# Mutations in a minibinder against a bacterial DUF7768 domain-containing protein

The target was a bacterial DUF7768 domain-containing protein.

Target sequence: MKIAYIAHPISGDVEGNIKKIIVIVRLINLTEENVVPFVPYLADLYALNDNDPKERARGIKNDITLFINGAIDELRLYGSTISEGMTNEINLARSLNIPIVPMTIETKLELKEMLL

Starting binder sequence: MDDDDDFREALGMVKFAVDELVVRFDAEDLYAEFLKVIDKAEDEDNDAKKLQILKDFFQGKISASDDGGEYAKFLKVILEILEEFLEEIQE

Modelled complex:
């Protein structure tokens, strides 16, 4: 079993982005026998107010801590763009030698541009 | 409250899932057919008929696939999304 950290844009349409993340998690569990979807920030999205800068900053701090300590085998990029939050996760994955896997046409193209 | 709002919301979620499907399974032919089916669905005059056209398309792809492999299971999740929207319209 390998652990895949799920990176997806959050800001702007938090509720809509959560629905998309739930679909991603369902797809992994039903179609990938050897992959554990890891979404350590998901509970905080429900519990914290993203419009409150202190609560948003705390959620980011919690997520970074779990990212570093989560025994992640790969970072997966989902969605139609690489957000600022996803850029931070990409940079962190590179510093930790965690493989980065783009899962959508848009993230494949954008990641290629970033690595040049 | 525009009836097209339900179709557009469902289509957004289906396009999101198809974006991953295309990358994961090299499904460019399905993507090309999907675009044509969207055009066909947009010719209908209500959201339930539009969604039914999309549902029939993905059901056909599931029926043409073998043995319930990963590709067929992925398509079944897309069908599930469409079925949930159809159910909401009927309520």
């Amino acid at each position: 079993m390998k652990i895949a950290y799920i990176a997806h844009p959050i800001s702007g349409d938090v509720e809509g982005n959560i629905k998309k993340i739930i679909v991603i998690v369902r797809l992994i569990n039903l179609t990938e026998e050897n992959v554990v979807p890891f979404v350590p920030y998901l509970a905080d999205l429900y519990a914290l107010n993203d419009n409150d800068p202190k609560e948003r900053a705390r959620g980011i701090k919690n997520d970074i801590t779990l990212f570093i300590n989560g025994a992640i085998d790969e970072l997966r990029l989902y969605g139609s763009t690489i957000s600022e939050g996803m850029t931070n996760e990409i940079n962190l994955a590179r510093s930790l030698n965690i493989p980065i896997v783009p899962m959508t046409i848009e993230t494949k193209l954008e990641l290629k541009e970033m690595l040049l | 409250m525009d009836d097209d709002d339900d179709f557009r919301e469902a289509l957004g979620m289906v396009k999101f899932a198809v974006d991953e499907l295309v990358v994961r399974f090299d499904a460019e032919d399905l993507y090309a057919e999907f675009l044509k089916v969207i055009d066909k669905a947009e010719d209908e005059d209500n959201d339930a008929k539009k969604l039914q056209i999309l549902k029939d398309f993905f059901q056909g792809k599931i029926s043409a696939s073998d043995d319930g492999g990963e590709y067929a299971k992925f398509l079944k999740v897309i069908l599930e999304i469409l079925e949930e929207f159809l159910e909401e319209i009927q309520e």

All structures and binding outcomes described here were predicted by computation, and none was measured experimentally.

## 1. Phe74 to Trp

Mutating binder Phe74 to Trp sharply lowered predicted affinity relative to the starting design, which remained the reference. Phe74, on helix 4, had rested against target Leu27, whereas the variant could not be placed reliably on the target. The larger indole ring may not have fitted the space.

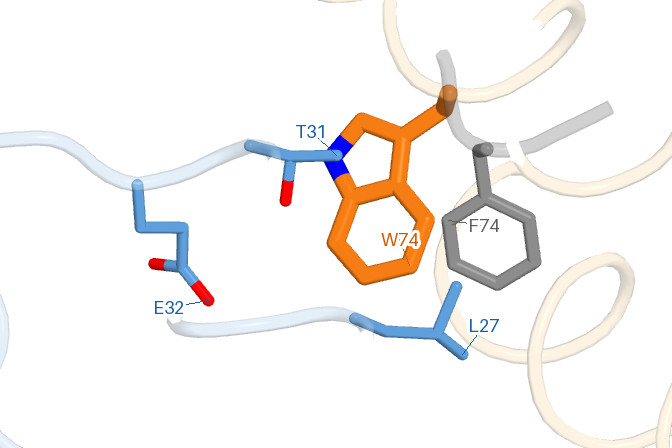
Phe74 to Trp, with the old side chain in gray, the new one in orange, and target Leu27, Thr31 and Glu32 in blue. In every panel, a dashed line is a polar contact in that particular model; a bond that most other predictions lack is treated as absent in the text.

## 2. Val23 to Pro and Lys73 to Pro

With proline replacing binder Val23 and Lys73, predicted affinity fell steeply. Val23, on helix 1, had packed against target Met103, Thr104, Ile105 and Lys108, while Lys73, on helix 4, only grazed target Leu30 and Thr31. No dependable binding mode emerged. Proline lacks the backbone amide hydrogen used in helical hydrogen bonding, so either mutation could have distorted an interface helix.

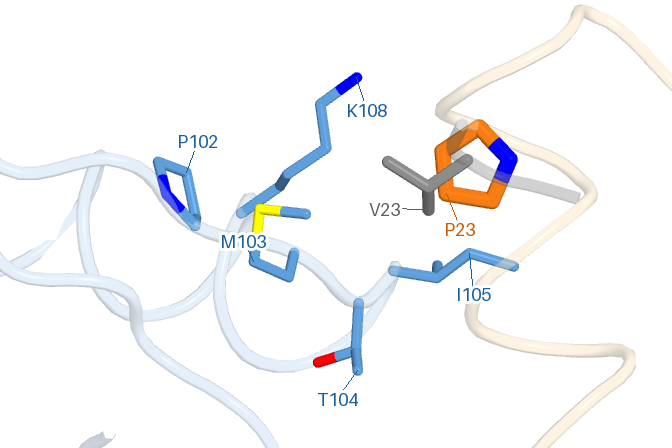
Val23 to Pro, with the variant superimposed on the earlier design's pose beside target Met103, Thr104, Ile105 and Lys108.

## 3. Phe16 to Ala and Glu70 to Asn

Changing binder Phe16 to Ala and Glu70 to Asn raised predicted affinity, and this variant became the reference. On helix 1, Phe16 had touched target Lys20, Val23 and Ile24, of which alanine reached only Lys20. On helix 4, Asn70 kept the packing against target Thr31 and added a hydrogen bond to its backbone.

Elsewhere, binder Glu9 met target Lys19, binder Lys15 formed a salt bridge with target Glu106, and binder Lys73 hydrogen-bonded to the backbone of target Leu30. Binder Met13 left target Lys20, and binder Asp19 lost its hydrogen bond to the backbone of target Ile105. Removing the bulky ring may have let the helices settle more favorably, but the effects of the two mutations could not be separated.

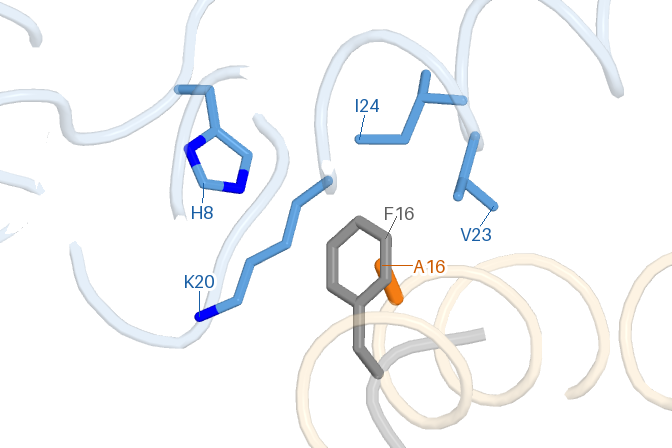
Phe16 to Ala beside target Lys20, Val23 and Ile24.

## 4. Ala16 to Val and Glu80 to Phe

The variant carrying Ala16 to Val and Glu80 to Phe showed a large fall in predicted affinity. Binder Val16 reached target Val23 and Ile24 as well as Lys20, as phenylalanine once had. On helix 4, Phe80 gave up the salt bridge from Glu80 to target Arg26 and found no lasting partner. Binder Glu20 also lost contact with target Tyr78. The missing charge pair, renewed bulk at position 16, or both could have been responsible.

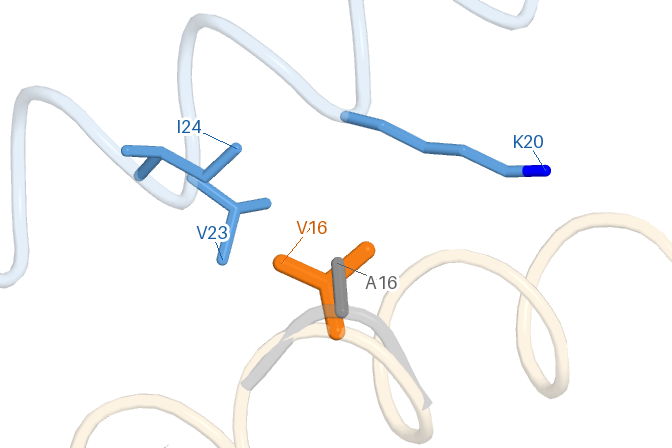
Ala16 to Val beside target Lys20, Val23 and Ile24.

## 5. Glu20 to Tyr

When binder Glu20 was mutated to Tyr, predicted affinity rose, and Tyr20 joined Ala16 and Asn70 in the reference. The glutamate, on helix 1, had touched target Tyr78 while lying near the like charge of target Glu32. Tyrosine packed against target Leu27, Ile28, Tyr78 and Met103 and formed a hydrogen bond with Glu32. It probably suited this site because its ring covered a largely nonpolar patch while its hydroxyl turned a repulsion into a favorable polar contact.

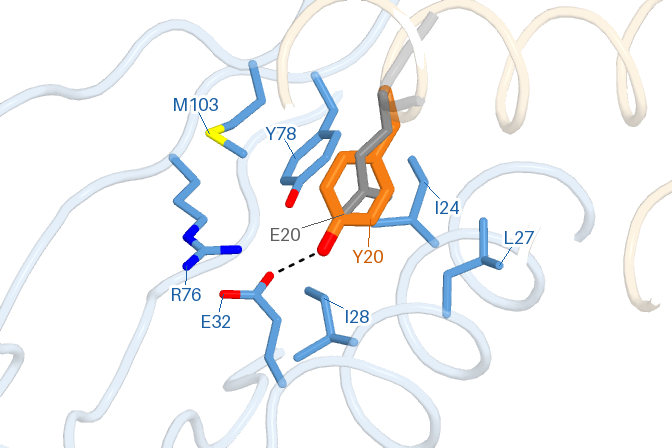
Glu20 to Tyr among target Leu27, Ile28, Glu32, Tyr78 and Met103.

## 6. Val23 to His

Binder Val23 to His left predicted affinity about level and was not retained. Histidine kept the contact with target Met103 but not those with Thr104, Ile105 and Lys108, and binder Arg24 lost its salt bridge to target Glu32. The contacts did not explain why these losses were tolerated.

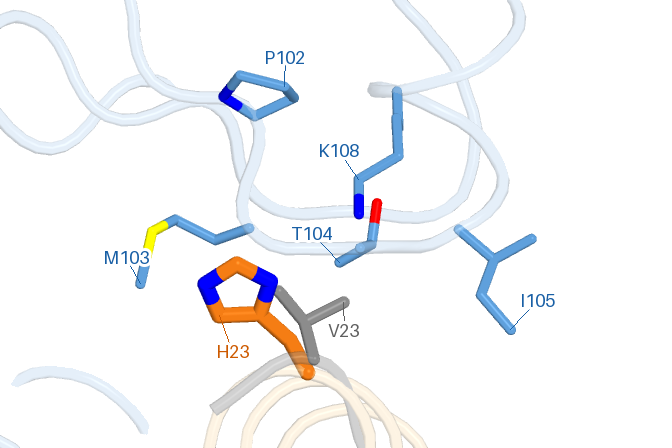
Val23 to His beside target Met103, Thr104, Ile105 and Lys108.

## 7. Phe74 to Trp and Glu80 to Ile

Combining Phe74 to Trp with Glu80 to Ile on binder helix 4 made predicted affinity fall far below that of the reference. Phe74 had lain against target Leu27 and Thr31, and Glu80 had paired with target Arg26, but the variant's placement was too uncertain to assign contacts. Tryptophan alone had behaved similarly in the starting design, so any added cost of isoleucine was unknown.

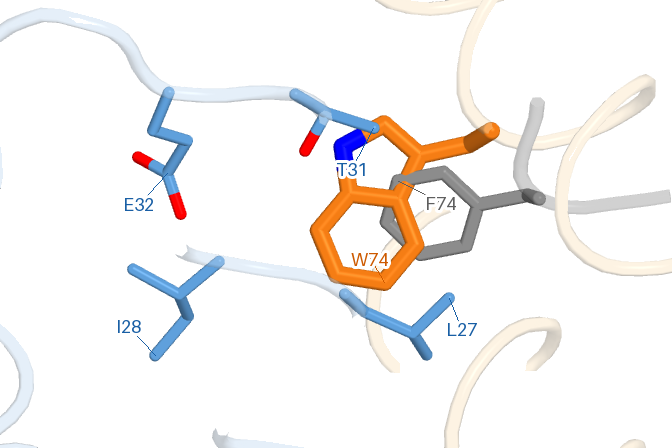
Phe74 to Trp beside target Leu27, Ile28, Thr31 and Glu32.

## 8. Phe85 to Glu

Replacing binder Phe85 with Glu made little difference to predicted affinity, and the reference stood. Neither side chain at this helix 4 position engaged the target consistently, which probably explained the tolerance for so different a residue.

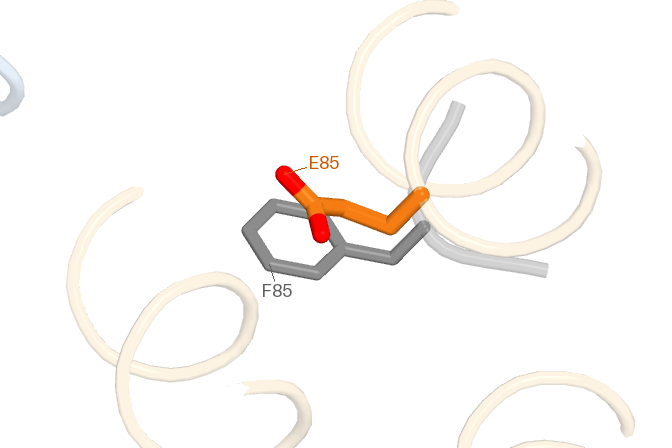
Phe85 to Glu, with no target residue near enough to be drawn.

## 9. Val23 to His and Asp43 to Arg

After the binder mutations Val23 to His and Asp43 to Arg, predicted affinity held roughly steady, and neither was kept. Of the target residues that valine had touched, His23 again reached only Met103. Binder Val22 lost its packing against target Ile105, and binder Arg24 its salt bridge to target Glu32. Position 43, on helix 2, had no stable target partner with either charge, consistent with a result resembling that of histidine alone.

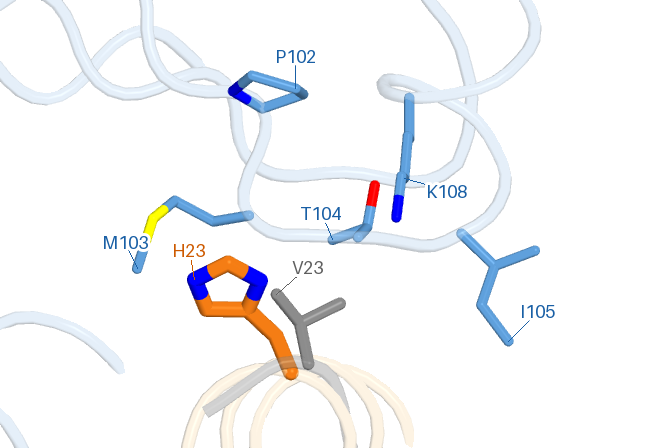
Val23 to His near the target segment from Pro102 to Ile105 and target Lys108.

## 10. Asp39 to Ala

Mutation of binder Asp39 to Ala left predicted affinity essentially unchanged and was not adopted. This helix 2 position made no persistent contact with the target before or after, so its charge appeared dispensable.

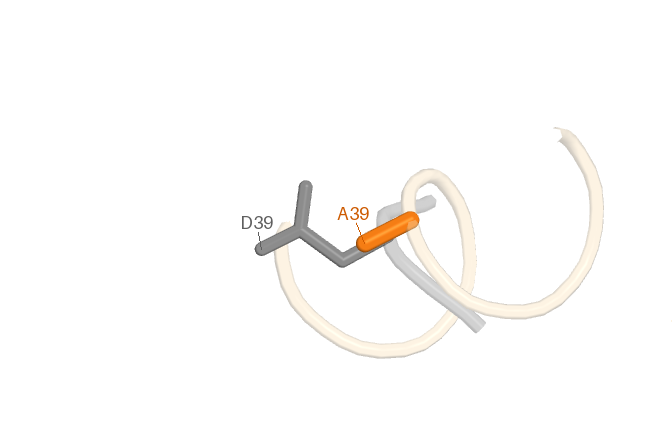
Asp39 to Ala, with no target residue close enough to show.

## 11. Ile78 to Leu

Exchanging binder Ile78 for Leu caused a steep fall in predicted affinity. Neither residue, on helix 4, touched the target steadily. Yet on helix 1, binder Glu9, Met13 and Val23 lost their packing against target Lys19, Val23 and Ile105, respectively. Moving the branch point of the side chain may have altered the binder's internal packing and shifted helix 1, although the evidence was indirect.

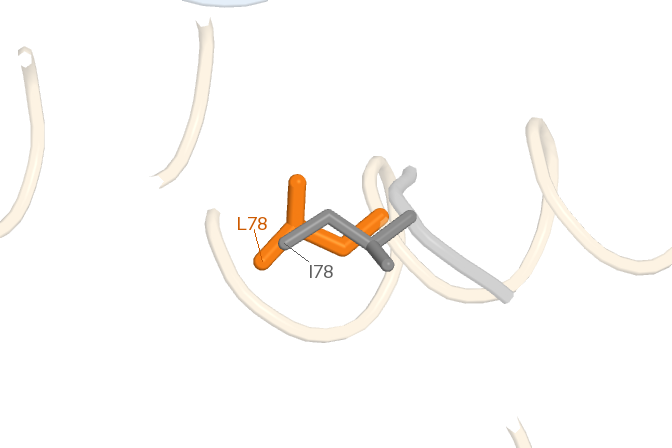
Ile78 to Leu, with no target residue within drawing distance.

## 12. Phe74 to Gly

With binder Phe74 reduced to Gly, predicted affinity stayed about the same, and the reference was retained. Glycine only brushed target Leu27 and Thr31, where the ring had packed. Binder Tyr20 gained a hydrogen bond to target Thr31 but left target Tyr78 and Met103, and binder Asp19 left target Thr104. The phenyl ring was apparently not essential, perhaps because the rearrangement compensated for its removal.

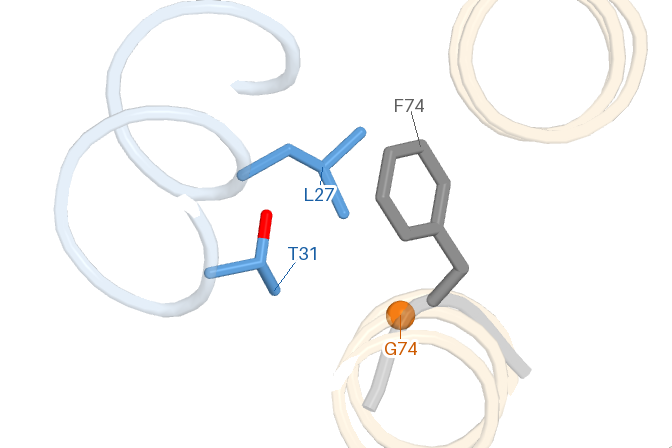
Phe74 to Gly beside target Leu27 and Thr31.

## 13. Glu9 to Asn

The binder mutation Glu9 to Asn scarcely moved predicted affinity and was not carried forward. Glu9, on helix 1, had packed against target Lys19 and formed a salt bridge with it, while asparagine maintained neither interaction. Charge pairs exposed to water often contribute little, which may have been the case here.

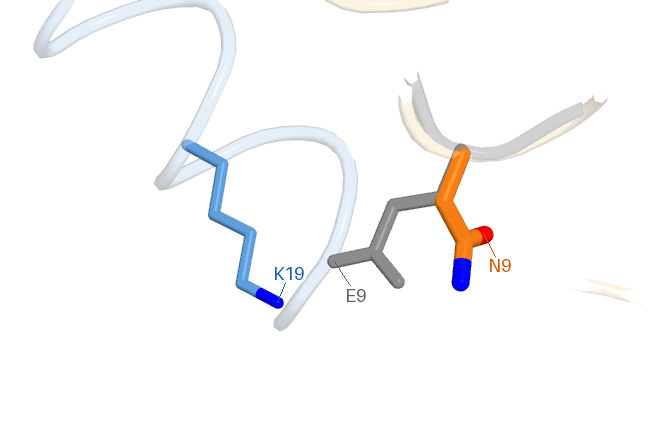
Glu9 to Asn beside target Lys19.

## 14. Lys15 to Ile and Arg24 to Phe

Together, Lys15 to Ile and Arg24 to Phe on binder helix 1 greatly lowered predicted affinity. Lys15 had formed a salt bridge with target Glu106. Arg24 had packed against target Thr31 and Glu32, hydrogen-bonding to the threonine's side chain and backbone and pairing with the glutamate. The variant gave no trustworthy model of the complex. Nonpolar side chains cannot supply these polar interactions, a plausible cause, though neither mutation was tested alone.

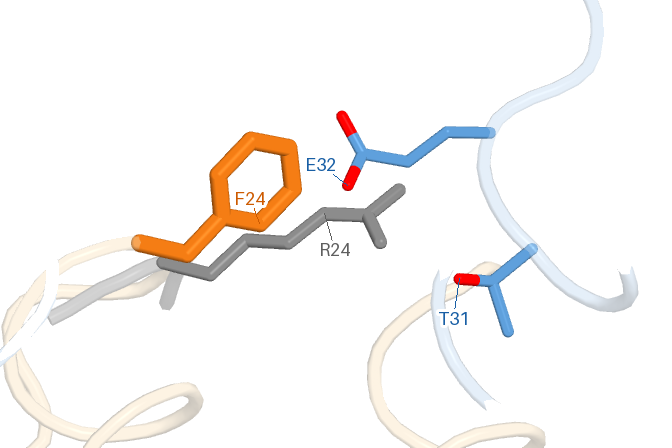
Arg24 to Phe beside target Thr31 and Glu32.

## 15. Asp2 to Arg

Changing binder Asp2 to Arg had no appreciable effect on predicted affinity, so the reference stayed. This loop position near the amino terminus formed no regular target contact with either charge.

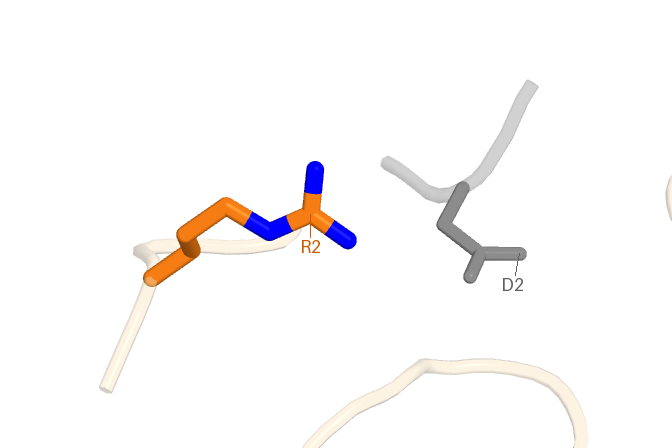
Asp2 to Arg, with the old binder superimposed on the new pose and no target residue near enough to be drawn.

## 16. Asp19 to His

On mutation of binder Asp19 to His, predicted affinity fell. Both residues, on helix 1, packed against target Thr104, and histidine removed a negative charge close to target Glu106. However, the salt bridge from binder Lys15 to that glutamate disappeared, as did the packing of binder Glu9 against target Lys19 and the hydrogen bond from binder Lys73 to the backbone of target Leu30. These wider losses seemed to outweigh any relief of repulsion.

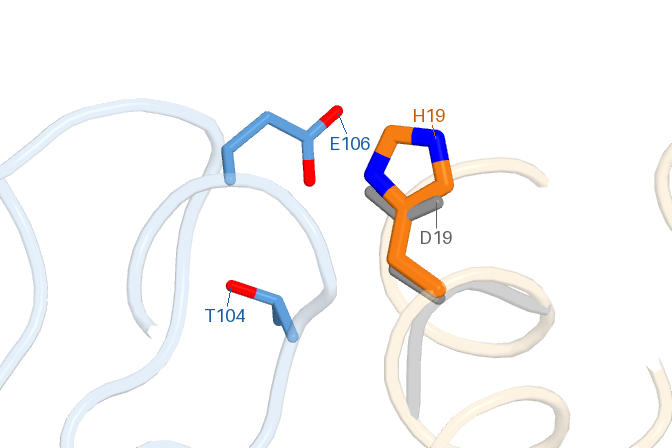
Asp19 to His beside target Thr104 and Glu106.

## 17. Tyr20 to Met

Binder Tyr20 to Met gave a predicted affinity close to that of the reference, and tyrosine was kept. Methionine preserved contact with target Leu27 and Tyr78 and added Ile24, but lost Ile28, Met103 and the hydrogen bond to Glu32. Binder Val23 also parted from target Ile105, and binder Arg24 from target Glu32. The earlier gain from tyrosine therefore probably owed more to nonpolar packing and removal of the negative charge than to its hydroxyl.

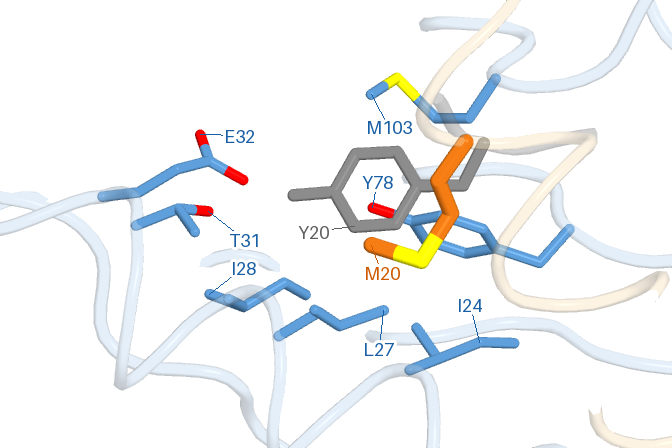
Tyr20 to Met among target Ile24, Leu27, Ile28, Glu32, Tyr78 and Met103.

## 18. Met13 to Val and Asp26 to Gly

Pairing binder Met13 to Val with Asp26 to Gly sent predicted affinity sharply down. Met13, on helix 1, had spanned target Lys19 and Val23, whereas the shorter valine reached only the latter. Loop position 26 had no steady target partner in either form. Binder Val23 lost contact with target Ile105 and Lys108, and binder Arg24 no longer packed against target Thr31. Valine's shorter reach and lower helix propensity, or a loop loosened by glycine, could each have contributed.

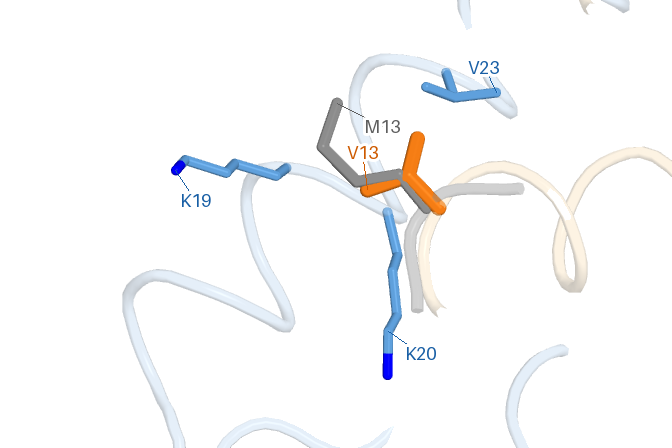
Met13 to Val beside target Lys19, Lys20 and Val23.

## 19. Phe74 to Gln

Mutating binder Phe74 to Gln lowered predicted affinity. Glutamine still lay against target Leu27 and Thr31, but binder Arg24 lost its salt bridge to target Glu32, binder Lys73 its hydrogen bond to the backbone of target Leu30, and binder Val77 its packing against target Arg26. Because glycine had been tolerated, the cost more likely came from placing a polar amide against the leucine than from losing the ring.

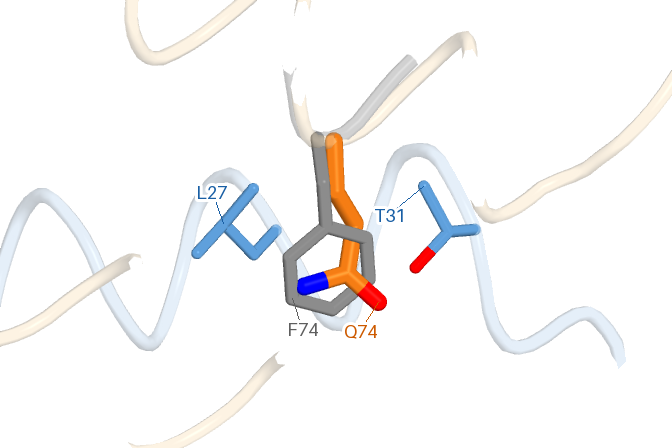
Phe74 to Gln beside target Leu27 and Thr31.

## Final design and target preferences

The best design overall was variant 5, carrying Phe16 to Ala, Glu20 to Tyr and Glu70 to Asn. Its predicted affinity exceeded that of the starting binder, and its interface was modelled with confidence.

Final binder sequence: MDDDDDFREALGMVKAAVDYLVVRFDAEDLYAEFLKVIDKAEDEDNDAKKLQILKDFFQGKISASDDGGNYAKFLKVILEILEEFLEEIQE

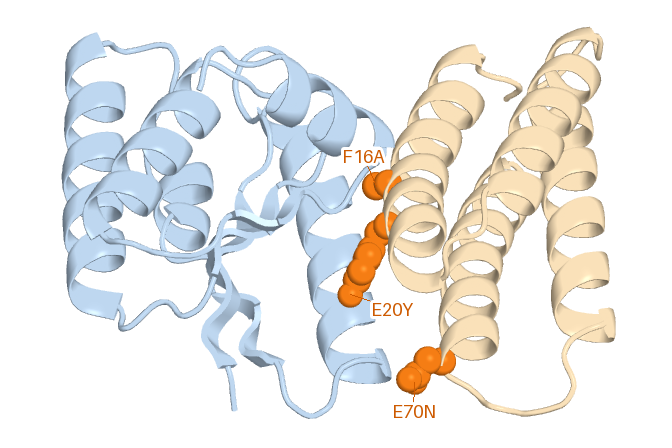
The final complex, with the target in pale blue, the binder in pale orange, and side chains that differ from the start as orange spheres.

Binder helices 1 and 4 carried the modelled interface. The predictions most clearly favored a large, uncharged side chain at binder position 20, either tyrosine or methionine, against the target patch around Leu27 and Tyr78. They also favored, as a pair, a small Ala16 facing target Lys20 and a neutral Asn70 hydrogen-bonded to target Thr31. Keeping binder Lys15, Arg24 and Glu80 opposite target Glu106, Glu32 and Arg26, along with the long Met13 side chain, appeared advisable, although each was changed only in a double mutant and the Arg24 salt bridge was sometimes lost without penalty.

Binder position 23 accepted valine or histidine against target Met103, and position 74 accepted phenylalanine or glycine beside target Leu27. In the binder, the predictions disfavored tryptophan or glutamine at 74, histidine at 19, prolines introduced together at 23 and 73, and leucine in place of Ile78, even though that residue had no lasting contact with the target.